# A nanobody interface with a ROK family protein

The target is a ROK family protein from *Antarcticibacterium* sp. 1MA-6-2, possibly just one domain of it: MKINKTRPVTIGVDIGGSHVSCAALNHETYKPIPGSLFTGKVDSKASKDSILRQWSEVINKVLLKVENEEISGIGIAMPGPFNYDRGIALFKTNDKYETLYNVSIVQELPKFITLPQLPIRFLNDASSFGIGGGLQYNLGANTRIIALTLGTRFWSSFY

The starting binder is a 122-residue nanobody: QVQLQESGGGLVQAGGSLRLSCAASGTILSLNYVGWYRQAPGKERELVAGITSYGVTVYADSVKGRFTISRDNAKNTVYLQMNSLKPEDTAVYYCAVNDPSVRYYRYRSYYWGQGTQVTVSS

The two are predicted to dock like this:
Amino acid sequence: MKINKTRPVTIGVDIGGSHVSCAALNHETYKPIPGSLFTGKVDSKASKDSILRQWSEVINKVLLKVENEEISGIGIAMPGPFNYDRGIALFKTNDKYETLYNVSIVQELPKFITLPQLPIRFLNDASSFGIGGGLQYNLGANTRIIALTLGTRFWSSFY
Amino acid sequence: QVQLQESGGGLVQAGGSLRLSCAASGTILSLNYVGWYRQAPGKERELVAGITSYGVTVYADSVKGRFTISRDNAKNTVYLQMNSLKPEDTAVYYCAVNDPSVRYYRYRSYYWGQGTQVTVSS
């Protein structure tokens, strides 16, 4: 019996101060998978676990939508201050997400995700938009453009 | 070696209830994503319910409000409580746990149990 080849997709996440948006993107064409865009509200003043649960609720909806696809990883457009190389939040007192200060998002977020083995990579908002500038796609009326090249740069720049 | 054993299946009348169990050795279920899947004859295997290491649950739309996934960490066991069963719930039910030794680029690397038959008669 011949096993059918699945399409590679990358999960793109856009973290805002009051909303999170997530979609699955075809890794080769940079086009979104139809019906895979989900947005949710986030209380950025909530506890660490509550914030991570709120982010993961949206991410898990996308992961369920593309369960039958080959998923390359998760790219997260994260606002600063943040250590993008180590995946550690540096939000200060009185900032949005202050309860995440010194929390390793790369270590904690997988505990809330239905596919915890996926590689997670972080880019700041400016890098995300700059990298994706030529492949612009509006994923919602009030959402930022998810950088399509997050997946391409992530996979093509290593082994 | 990871081993998963499902139990609790059987024949039940429509409207009835069953509780499936998935007991594990060689892995700690509370540290992993665990899913219940089902496969009816001639159909693809589909997700029924899943639970993450921090207790986030997901459900297929077809079972929301009727099925509940839970776990008992002391017994290293995950359960699926199935209420208000319908003939279309008839399937072999499988427990799956992610394989933590597989590199992070593939979703489908699970250890699977052998399955337990659930048959719902009208």
């Amino acid at each position: 019996m011949k096993i059918n080849k699945t399409r590679p997709v990358t999960i793109g996440v856009d973290i805002g101060g009051s909303h999170v948006s997530c979609a699955a993107l075809n890794h080769e064409t940079y086009k979104p998978i139809p019906g895979s865009l989900f947005t949710g509200k986030v209380d950025s003043k909530a506890s660490k676990d509550s914030i991570l649960r709120q982010w993961s609720e949206v991410i898990n909806k996308v992961l369920l939508k593309v369960e039958n696809e080959e998923i390359s990883g998760i790219g997260i457009a994260m606002p600063g201050p943040f250590n993008y190389d180590r995946g550690i939040a540096l939000f200060k007192t009185n900032d949005k997400y202050e309860t995440l200060y010194n929390v390793s998002i790369v270590q904690e977020l997988p505990k809330f995700i239905t596919l915890p083995q996926l590689p997670i990579r972080f880019l700041n908002d400016a890098s995300s938009f700059g990298i994706g500038g030529g492949l612009q796609y509006n994923l919602g009326a009030n959402t930022r453009i998810i950088a399509l090249t997050l997946g391409t740069r992530f996979w093509s720049s290593f082994y | 070696q990871v081993q998963l054993q499902e139990s609790g299946g059987g024949l039940v009348q429509a409207g009835g209830s069953l509780r499936l169990s998935c007991a594990a050795s060689g892995t700690i279920l509370s540290l992993n994503y665990v899913g219940w899947y089902r496969q009816a004859p001639g159909k693809e295997r589909e997700l029924v319910a899943g639970i993450t290491s921090y207790g986030v649950t997901v459900y297929a739309d077809s079972v929301k409000g009727r099925f509940t996934i839970s776990r008992d960490n002391a017994k290293n066991t995950v359960y699926l409580q199935m209420n208000s069963l319908k003939p279309e719930d008839t399937a072999v039910y499988y427990c799956a746990v992610n394989d933590p030794s597989v590199r992070y680029y593939r979703y489908r690397s699970y250890y699977w149990g052998q399955g337990t038959q659930v048959t719902v008669s009208s």

The site centers on the target's Lys111 and Phe112, in a helix, and the loop that follows through Pro119. The binder's CDR2 meets the helical part, CDR1 lies against the loop, and CDR3 reaches a second target loop at Glu67 and Glu70. Numbering runs sequentially along each chain rather than by an antibody scheme.

All structures and effects on binding here are computed predictions, not measurements. Each mutant is made from, and compared with, the best design so far, called the incumbent. Replacements always refer to the binder.

## Around target residues 111–117

The first mutant, p.Tyr33Phe, removes the hydroxyl from a CDR1 ring that rests on the target's Thr114 and Pro116. Predicted affinity goes down, and the starting design stays. The mutant has no reliable docked structure. The hydroxyl has no identified hydrogen bond with the target, so the contacts leave the drop unexplained.

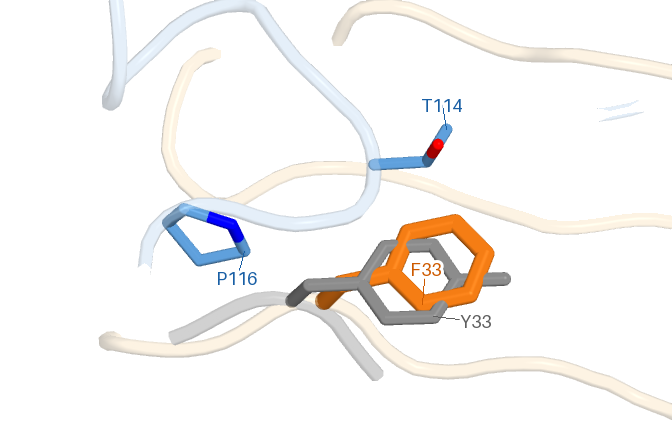
The p.Tyr33Phe replacement beside target Thr114 and Pro116, with the old side chain gray, the new one orange and target residues blue. Throughout, dashed lines are the polar contacts of just the one model drawn; only those that persist from model to model count as bonds in the text.

Next, p.Tyr33Ser + p.Asp99Phe shrinks that same side chain and enlarges a CDR3 residue that grazes the target's Gln117. With this pair, the modelled association seems to deteriorate sharply, and both are dropped. No dependable pose emerges. Serine probably covers little of the loop, but the new phenylalanine could also be responsible.

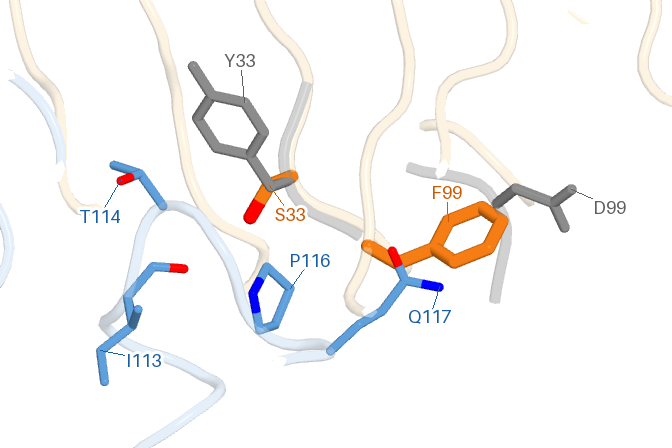
The p.Tyr33Ser + p.Asp99Phe mutant overlaid on the incumbent's pose, with target Ile113, Thr114, Pro116 and Gln117.

In p.Ser53Pro + p.Val102Asp, the old serine hydrogen-bonds to the backbone of target Lys111, while the valine only brushes target Gln117. Applied to the incumbent, the pair is predicted to disfavor binding strongly and is set aside. The binder's placement becomes uncertain. Proline lacks a hydroxyl and restricts the backbone, which may disturb CDR2, though its effect cannot be separated from the aspartate's.

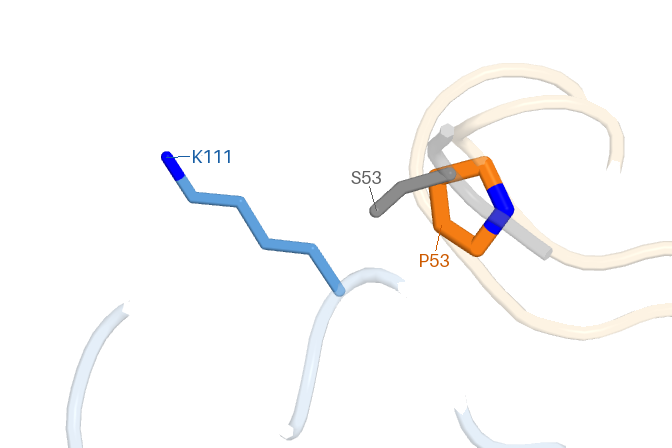
The p.Ser53Pro replacement near target Lys111.

The replacement p.Thr52Gly removes a side chain that hydrogen-bonds to the target's Lys111 backbone and packs against its Phe112, Ile113 and Thr114. It hurts computed binding badly, so threonine stays. There is no trustworthy pose to inspect. Threonine offers a hydroxyl and a methyl group in a small volume, and glycine presumably forfeits both jobs while loosening the loop.

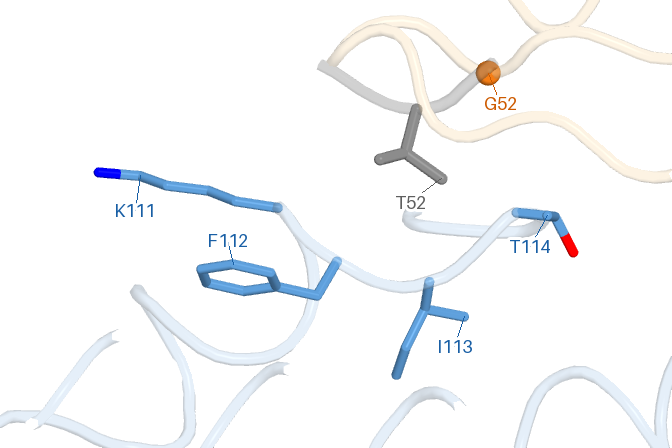
The p.Thr52Gly replacement with target Lys111, Phe112, Ile113 and Thr114.

## CDR3 and the neighboring loops

The mutant p.Tyr110Phe changes a CDR3 residue with no persistent target contact. It is predicted to bind better and becomes the incumbent. The binder's Phe110 now packs against target Leu115, and the pose shifts. The binder's Tyr104 meets target Ser72, and its Ser109 backbone hydrogen-bonds to target Gln117. Meanwhile, its Arg106 loses a salt bridge to target Glu70, and its Arg108 loses a hydrogen bond to the target's Glu67 backbone. A ring without a polar tip plausibly sits more easily against leucine, although the wider rearrangement may contribute.

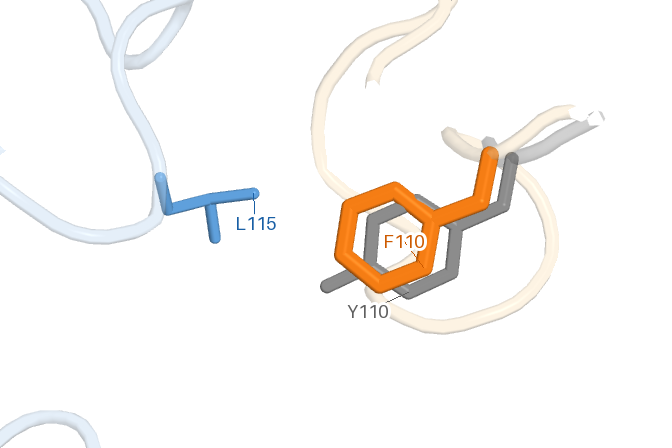
The p.Tyr110Phe replacement beside target Leu115.

The pair p.Tyr33Trp + p.Gly55Asp enlarges the ring on target Thr114 and Pro116 and adds charge where glycine just reaches target Arg53. Predicted affinity falls steeply, and neither replacement is kept. The complex cannot be modelled with confidence. Tryptophan may be too bulky, or the CDR2 turn may need glycine's flexibility.

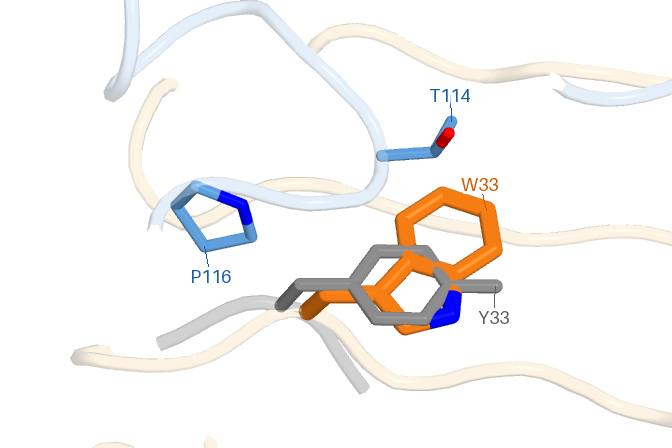
The p.Tyr33Trp replacement with target Thr114 and Pro116.

Next comes p.Ser109Pro, at the residue whose backbone hydrogen-bonds to target Gln117. The modelled association seems to weaken greatly, leaving the incumbent in place. No convincing pose is found. Proline has no backbone NH and allows few conformations, so it may distort CDR3 right beside the binder's Phe110.

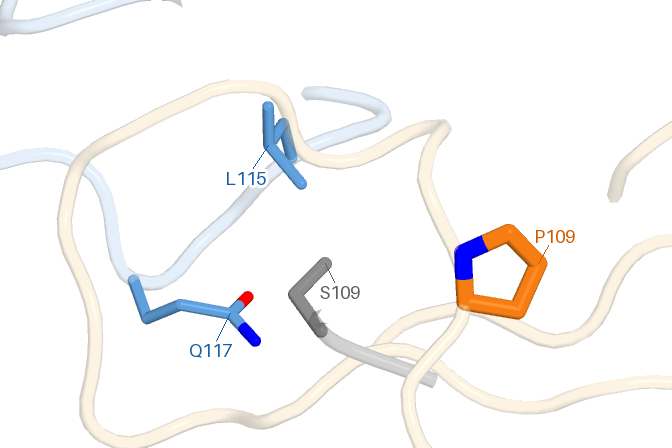
The p.Ser109Pro mutant overlaid on the incumbent's pose, with target Leu115 and Gln117.

## CDR2 and the base of CDR3

The mutant p.Thr52Asn + p.Val56Thr alters the threonine held against target residues 111–114 and a valine lying on target Arg53 and Phe112. The combination is expected to disfavor binding heavily and is discarded. Its docking is unresolved. Each replacement trades nonpolar surface for polar atoms near the target's phenylalanine, a possible cost that cannot be assigned to either alone.

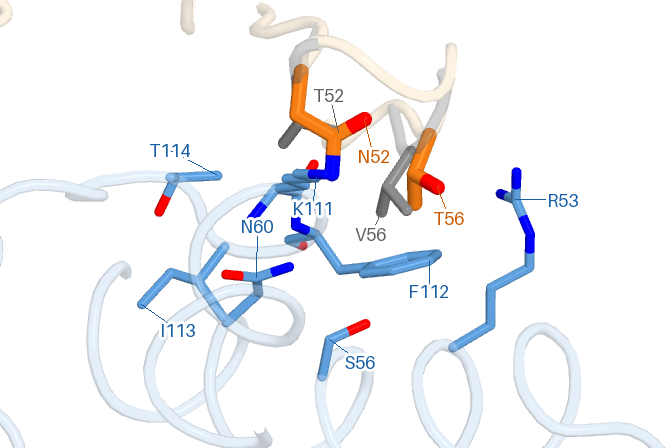
The p.Thr52Asn + p.Val56Thr mutant overlaid on the incumbent's pose, with target Arg53, Ser56, Asn60 and residues 111–114.

The replacement p.Asn98Asp puts a charge on a side chain that packs against target Pro116. It does considerable harm to predicted binding, so asparagine remains. The mutant finds no secure placement. The two residues have almost the same shape, which points to chemistry: a carboxylate is costly to shield from water, and proline cannot compensate it.

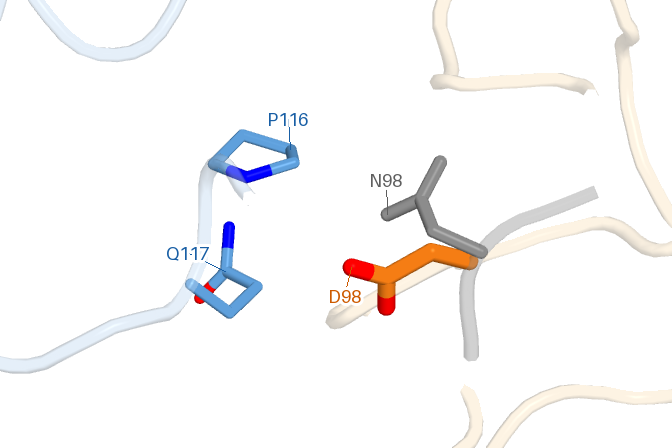
The p.Asn98Asp replacement near target Pro116 and Gln117.

With p.Val58Leu, a side chain touching target Asn60 and Thr114 grows by one carbon. The mutant is predicted to bind far worse than the incumbent and goes no further. It yields no credible complex. Both residues are hydrophobic, so shape is the likely issue, with the longer leucine perhaps crowding the space between the target's helix and loop.

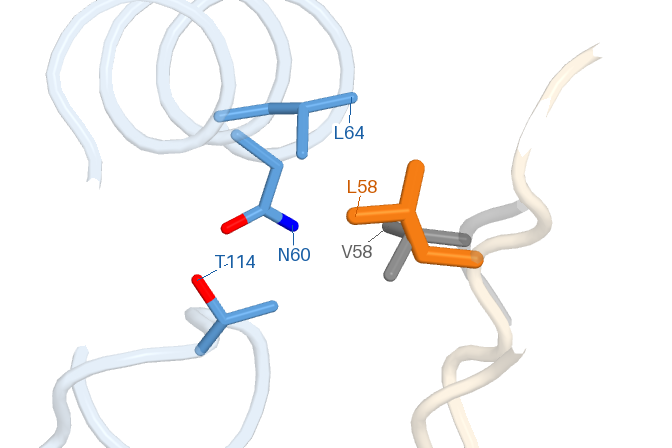
The p.Val58Leu replacement with target Asn60, Leu64 and Thr114.

The mutant p.Tyr54Arg changes a residue that packs on target Lys111 and Phe112 and whose backbone hydrogen-bonds to target Arg53 and the Lys111 backbone. Predicted affinity rises substantially, making this the new incumbent. Arginine keeps those contacts and adds a salt bridge to target Asp49, despite lying near the positive Arg53. Its long stem probably stands in for the ring while its charged tip reaches an acidic partner. Elsewhere, the binder's Arg108 regains its hydrogen bond to target Glu67 and packs against it, while the binder's Tyr104 and Ser109 lose their recently gained contacts.

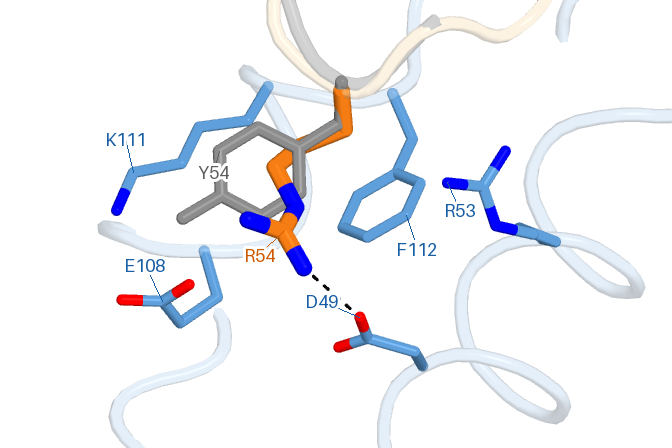
The p.Tyr54Arg replacement among target Asp49, Arg53, Glu108, Lys111 and Phe112.

## CDR3 together with CDR1 and CDR2

The replacement p.Arg103Asp reverses the charge of a residue that skims target Gln117, Leu118 and Pro119. The computed association seems to deteriorate markedly, and arginine is retained. The aspartate makes no lasting contact, and the pose moves. The binder's Asn98 gains packing on target Gln117, but its Leu47 loses a backbone hydrogen bond to target Glu67 and its Arg108 stops packing there. The reversal may weaken attraction to the target's acidic 67–70 loop or reshape CDR3.

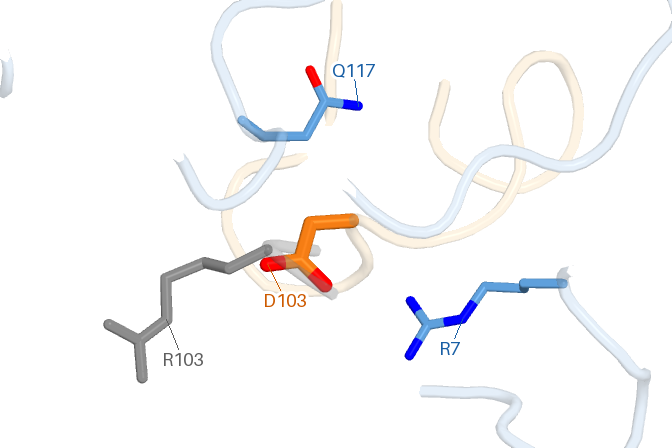
The p.Arg103Asp replacement with target Arg7 and Gln117.

In p.Thr52Phe + p.Arg108Lys, the threonine against target residues 111–114 changes along with an arginine that hydrogen-bonds to the target's Glu67 backbone and packs on its Glu67 and Leu115. The pair is predicted to be highly unfavorable for binding and is not adopted. No reliable pose results. Phenylalanine is large and lacks a hydroxyl, while lysine offers fewer hydrogen-bond donors than arginine; either could matter.

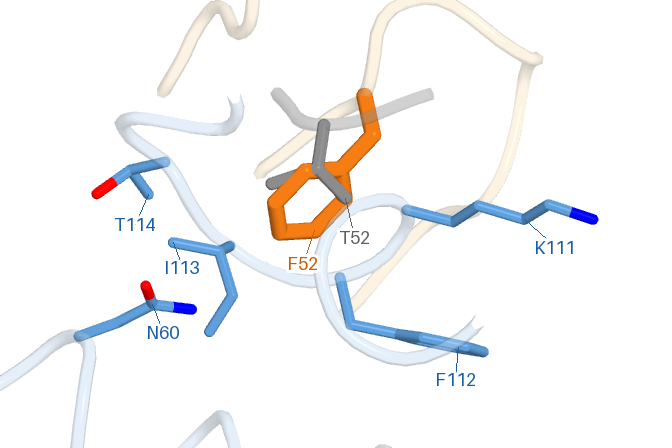
The p.Thr52Phe replacement with target Asn60 and residues 111–114.

The mutant p.Tyr33Arg + p.Tyr107Phe replaces the ring on target Thr114 and Pro116 and strips the hydroxyl from one resting on target Glu70. It severely hurts modelled binding, and the incumbent stands. The docking is too uncertain to read. A flexible, charged arginine may cover proline poorly, though the lost hydroxyl near glutamate could also count.

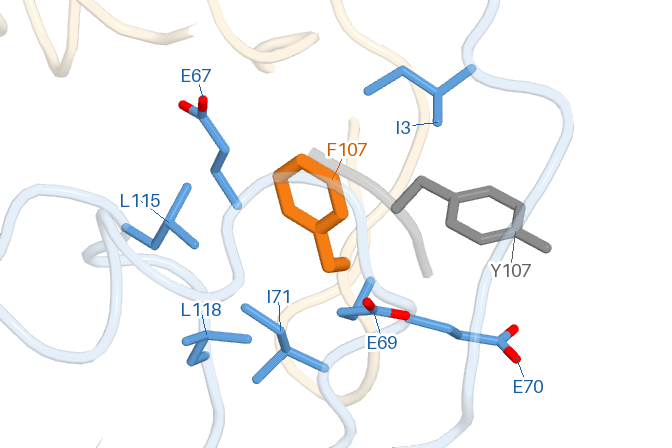
The p.Tyr107Phe replacement with target Ile3, Glu67, Glu69, Glu70, Ile71, Leu115 and Leu118.

The pair p.Leu31Asp + p.Val102Ala changes a CDR1 leucine with no consistent target contact and the valine that brushes target Gln117. It is predicted to bind better and takes over as incumbent. Neither new residue touches the target steadily, so contacts do not explain the gain. Trimming exposed hydrophobic surface might help, but neither replacement can be credited individually.

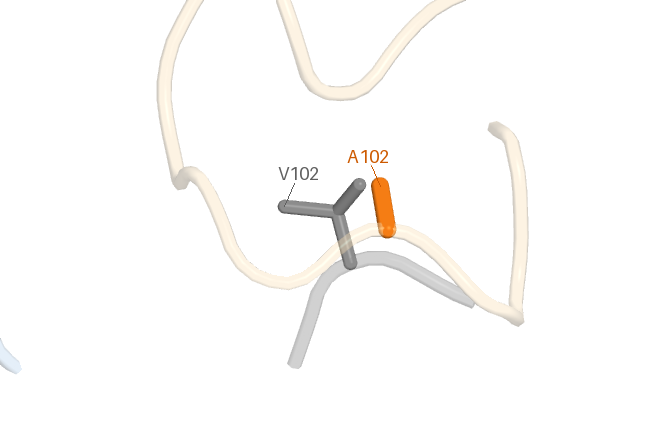
The p.Val102Ala replacement, with no target residue near enough to draw.

## The CDR1 contact and the edge of CDR2

The replacement p.Tyr33Leu puts an aliphatic side chain in place of the ring on target Thr114 and Pro116. Predicted affinity drops a long way, so tyrosine stays. The mutant has no well-defined pose. This single replacement suggests that hydrophobicity is insufficient here, and that a flat aromatic face suits the proline.

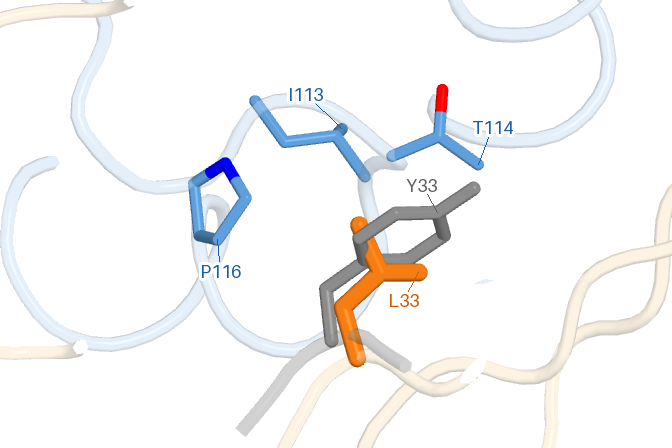
The p.Tyr33Leu replacement with target Ile113, Thr114 and Pro116.

Now p.Tyr33Phe returns in the current background, where tyrosine still rests on target Thr114 and Pro116. The modelled association seems to hold about level, and the incumbent is unchanged. Phenylalanine keeps both contacts. However, the binder's Thr52 stops packing on target Thr114, its Phe110 leaves target Leu115, and its Glu46 approaches the like-charged target Glu67. The ring apparently does most of the work, and the intervening replacements may make the hydroxyl easier to spare than it was at the start.

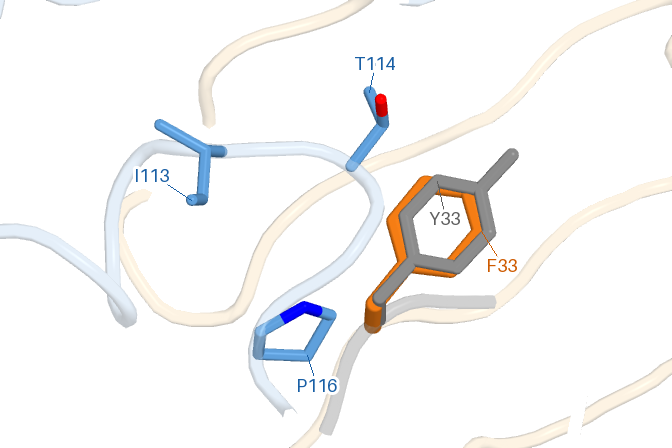
The p.Tyr33Phe replacement with target Ile113, Thr114 and Pro116.

The mutant p.Tyr59Gln alters a residue in only glancing contact with target Leu64. It is predicted to be roughly binding-neutral and is not carried forward. Glutamine makes the same marginal contact, suggesting that this position asks little of its side chain.

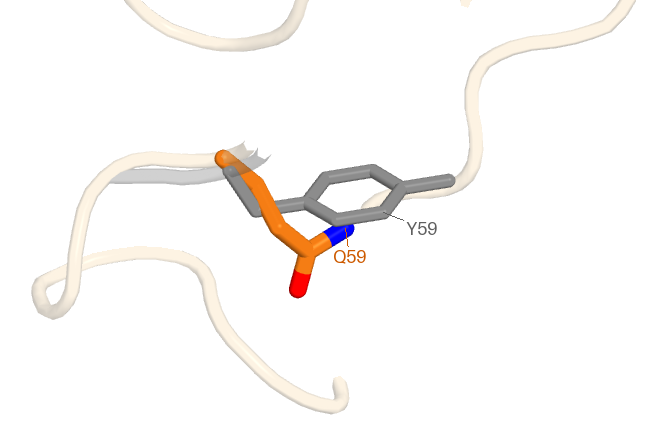
The p.Tyr59Gln replacement, with no target residue near enough to draw.

## The whole interface

The best design carries p.Leu31Asp + p.Tyr54Arg + p.Val102Ala + p.Tyr110Phe: QVQLQESGGGLVQAGGSLRLSCAASGTILSDNYVGWYRQAPGKERELVAGITSRGVTVYADSVKGRFTISRDNAKNTVYLQMNSLKPEDTAVYYCAVNDPSARYYRYRSFYWGQGTQVTVSS

It is predicted to bind far better than the start, with a confidently modelled interface. Here the binder's Arg54 forms its salt bridge with target Glu108 rather than Asp49, so its exact partner is uncertain.

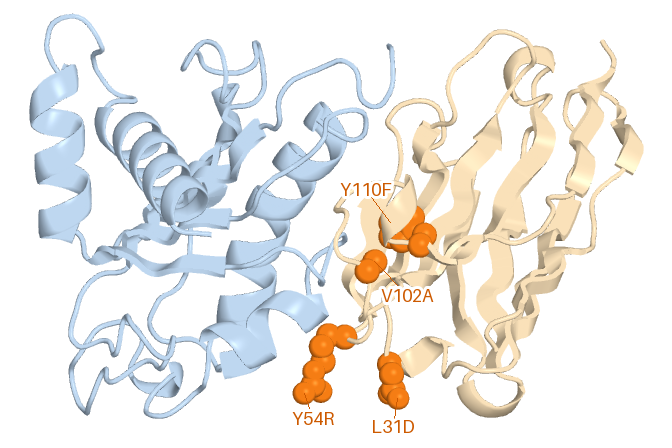
The final complex, with the target pale blue, the binder pale orange and side chains that differ from the start as orange spheres.

## What the target wants

The predictions favor a closely fitted CDR2 against the target's Lys111–Thr114 stretch. On the binder, that means threonine at 52 for hydrogen bonding and packing, compact valine at 58, and arginine at 54 to pack while reaching a nearby acid. The binder's Ser53 and Val56 also make contact, though they were changed only in pairs.

Along the target's following loop, the predictions favor tyrosine at binder position 33, with phenylalanine tolerated only in the later background. They also favor neutral asparagine at 98 against target Pro116, and phenylalanine at 110 against target Leu115. Asp31 and Ala102 are favored together on the binder, while its position 59 accepts glutamine.

The modelled results argue against glycine at binder position 52, leucine at 33 or 58, aspartate at 98 or 103, and proline at 109.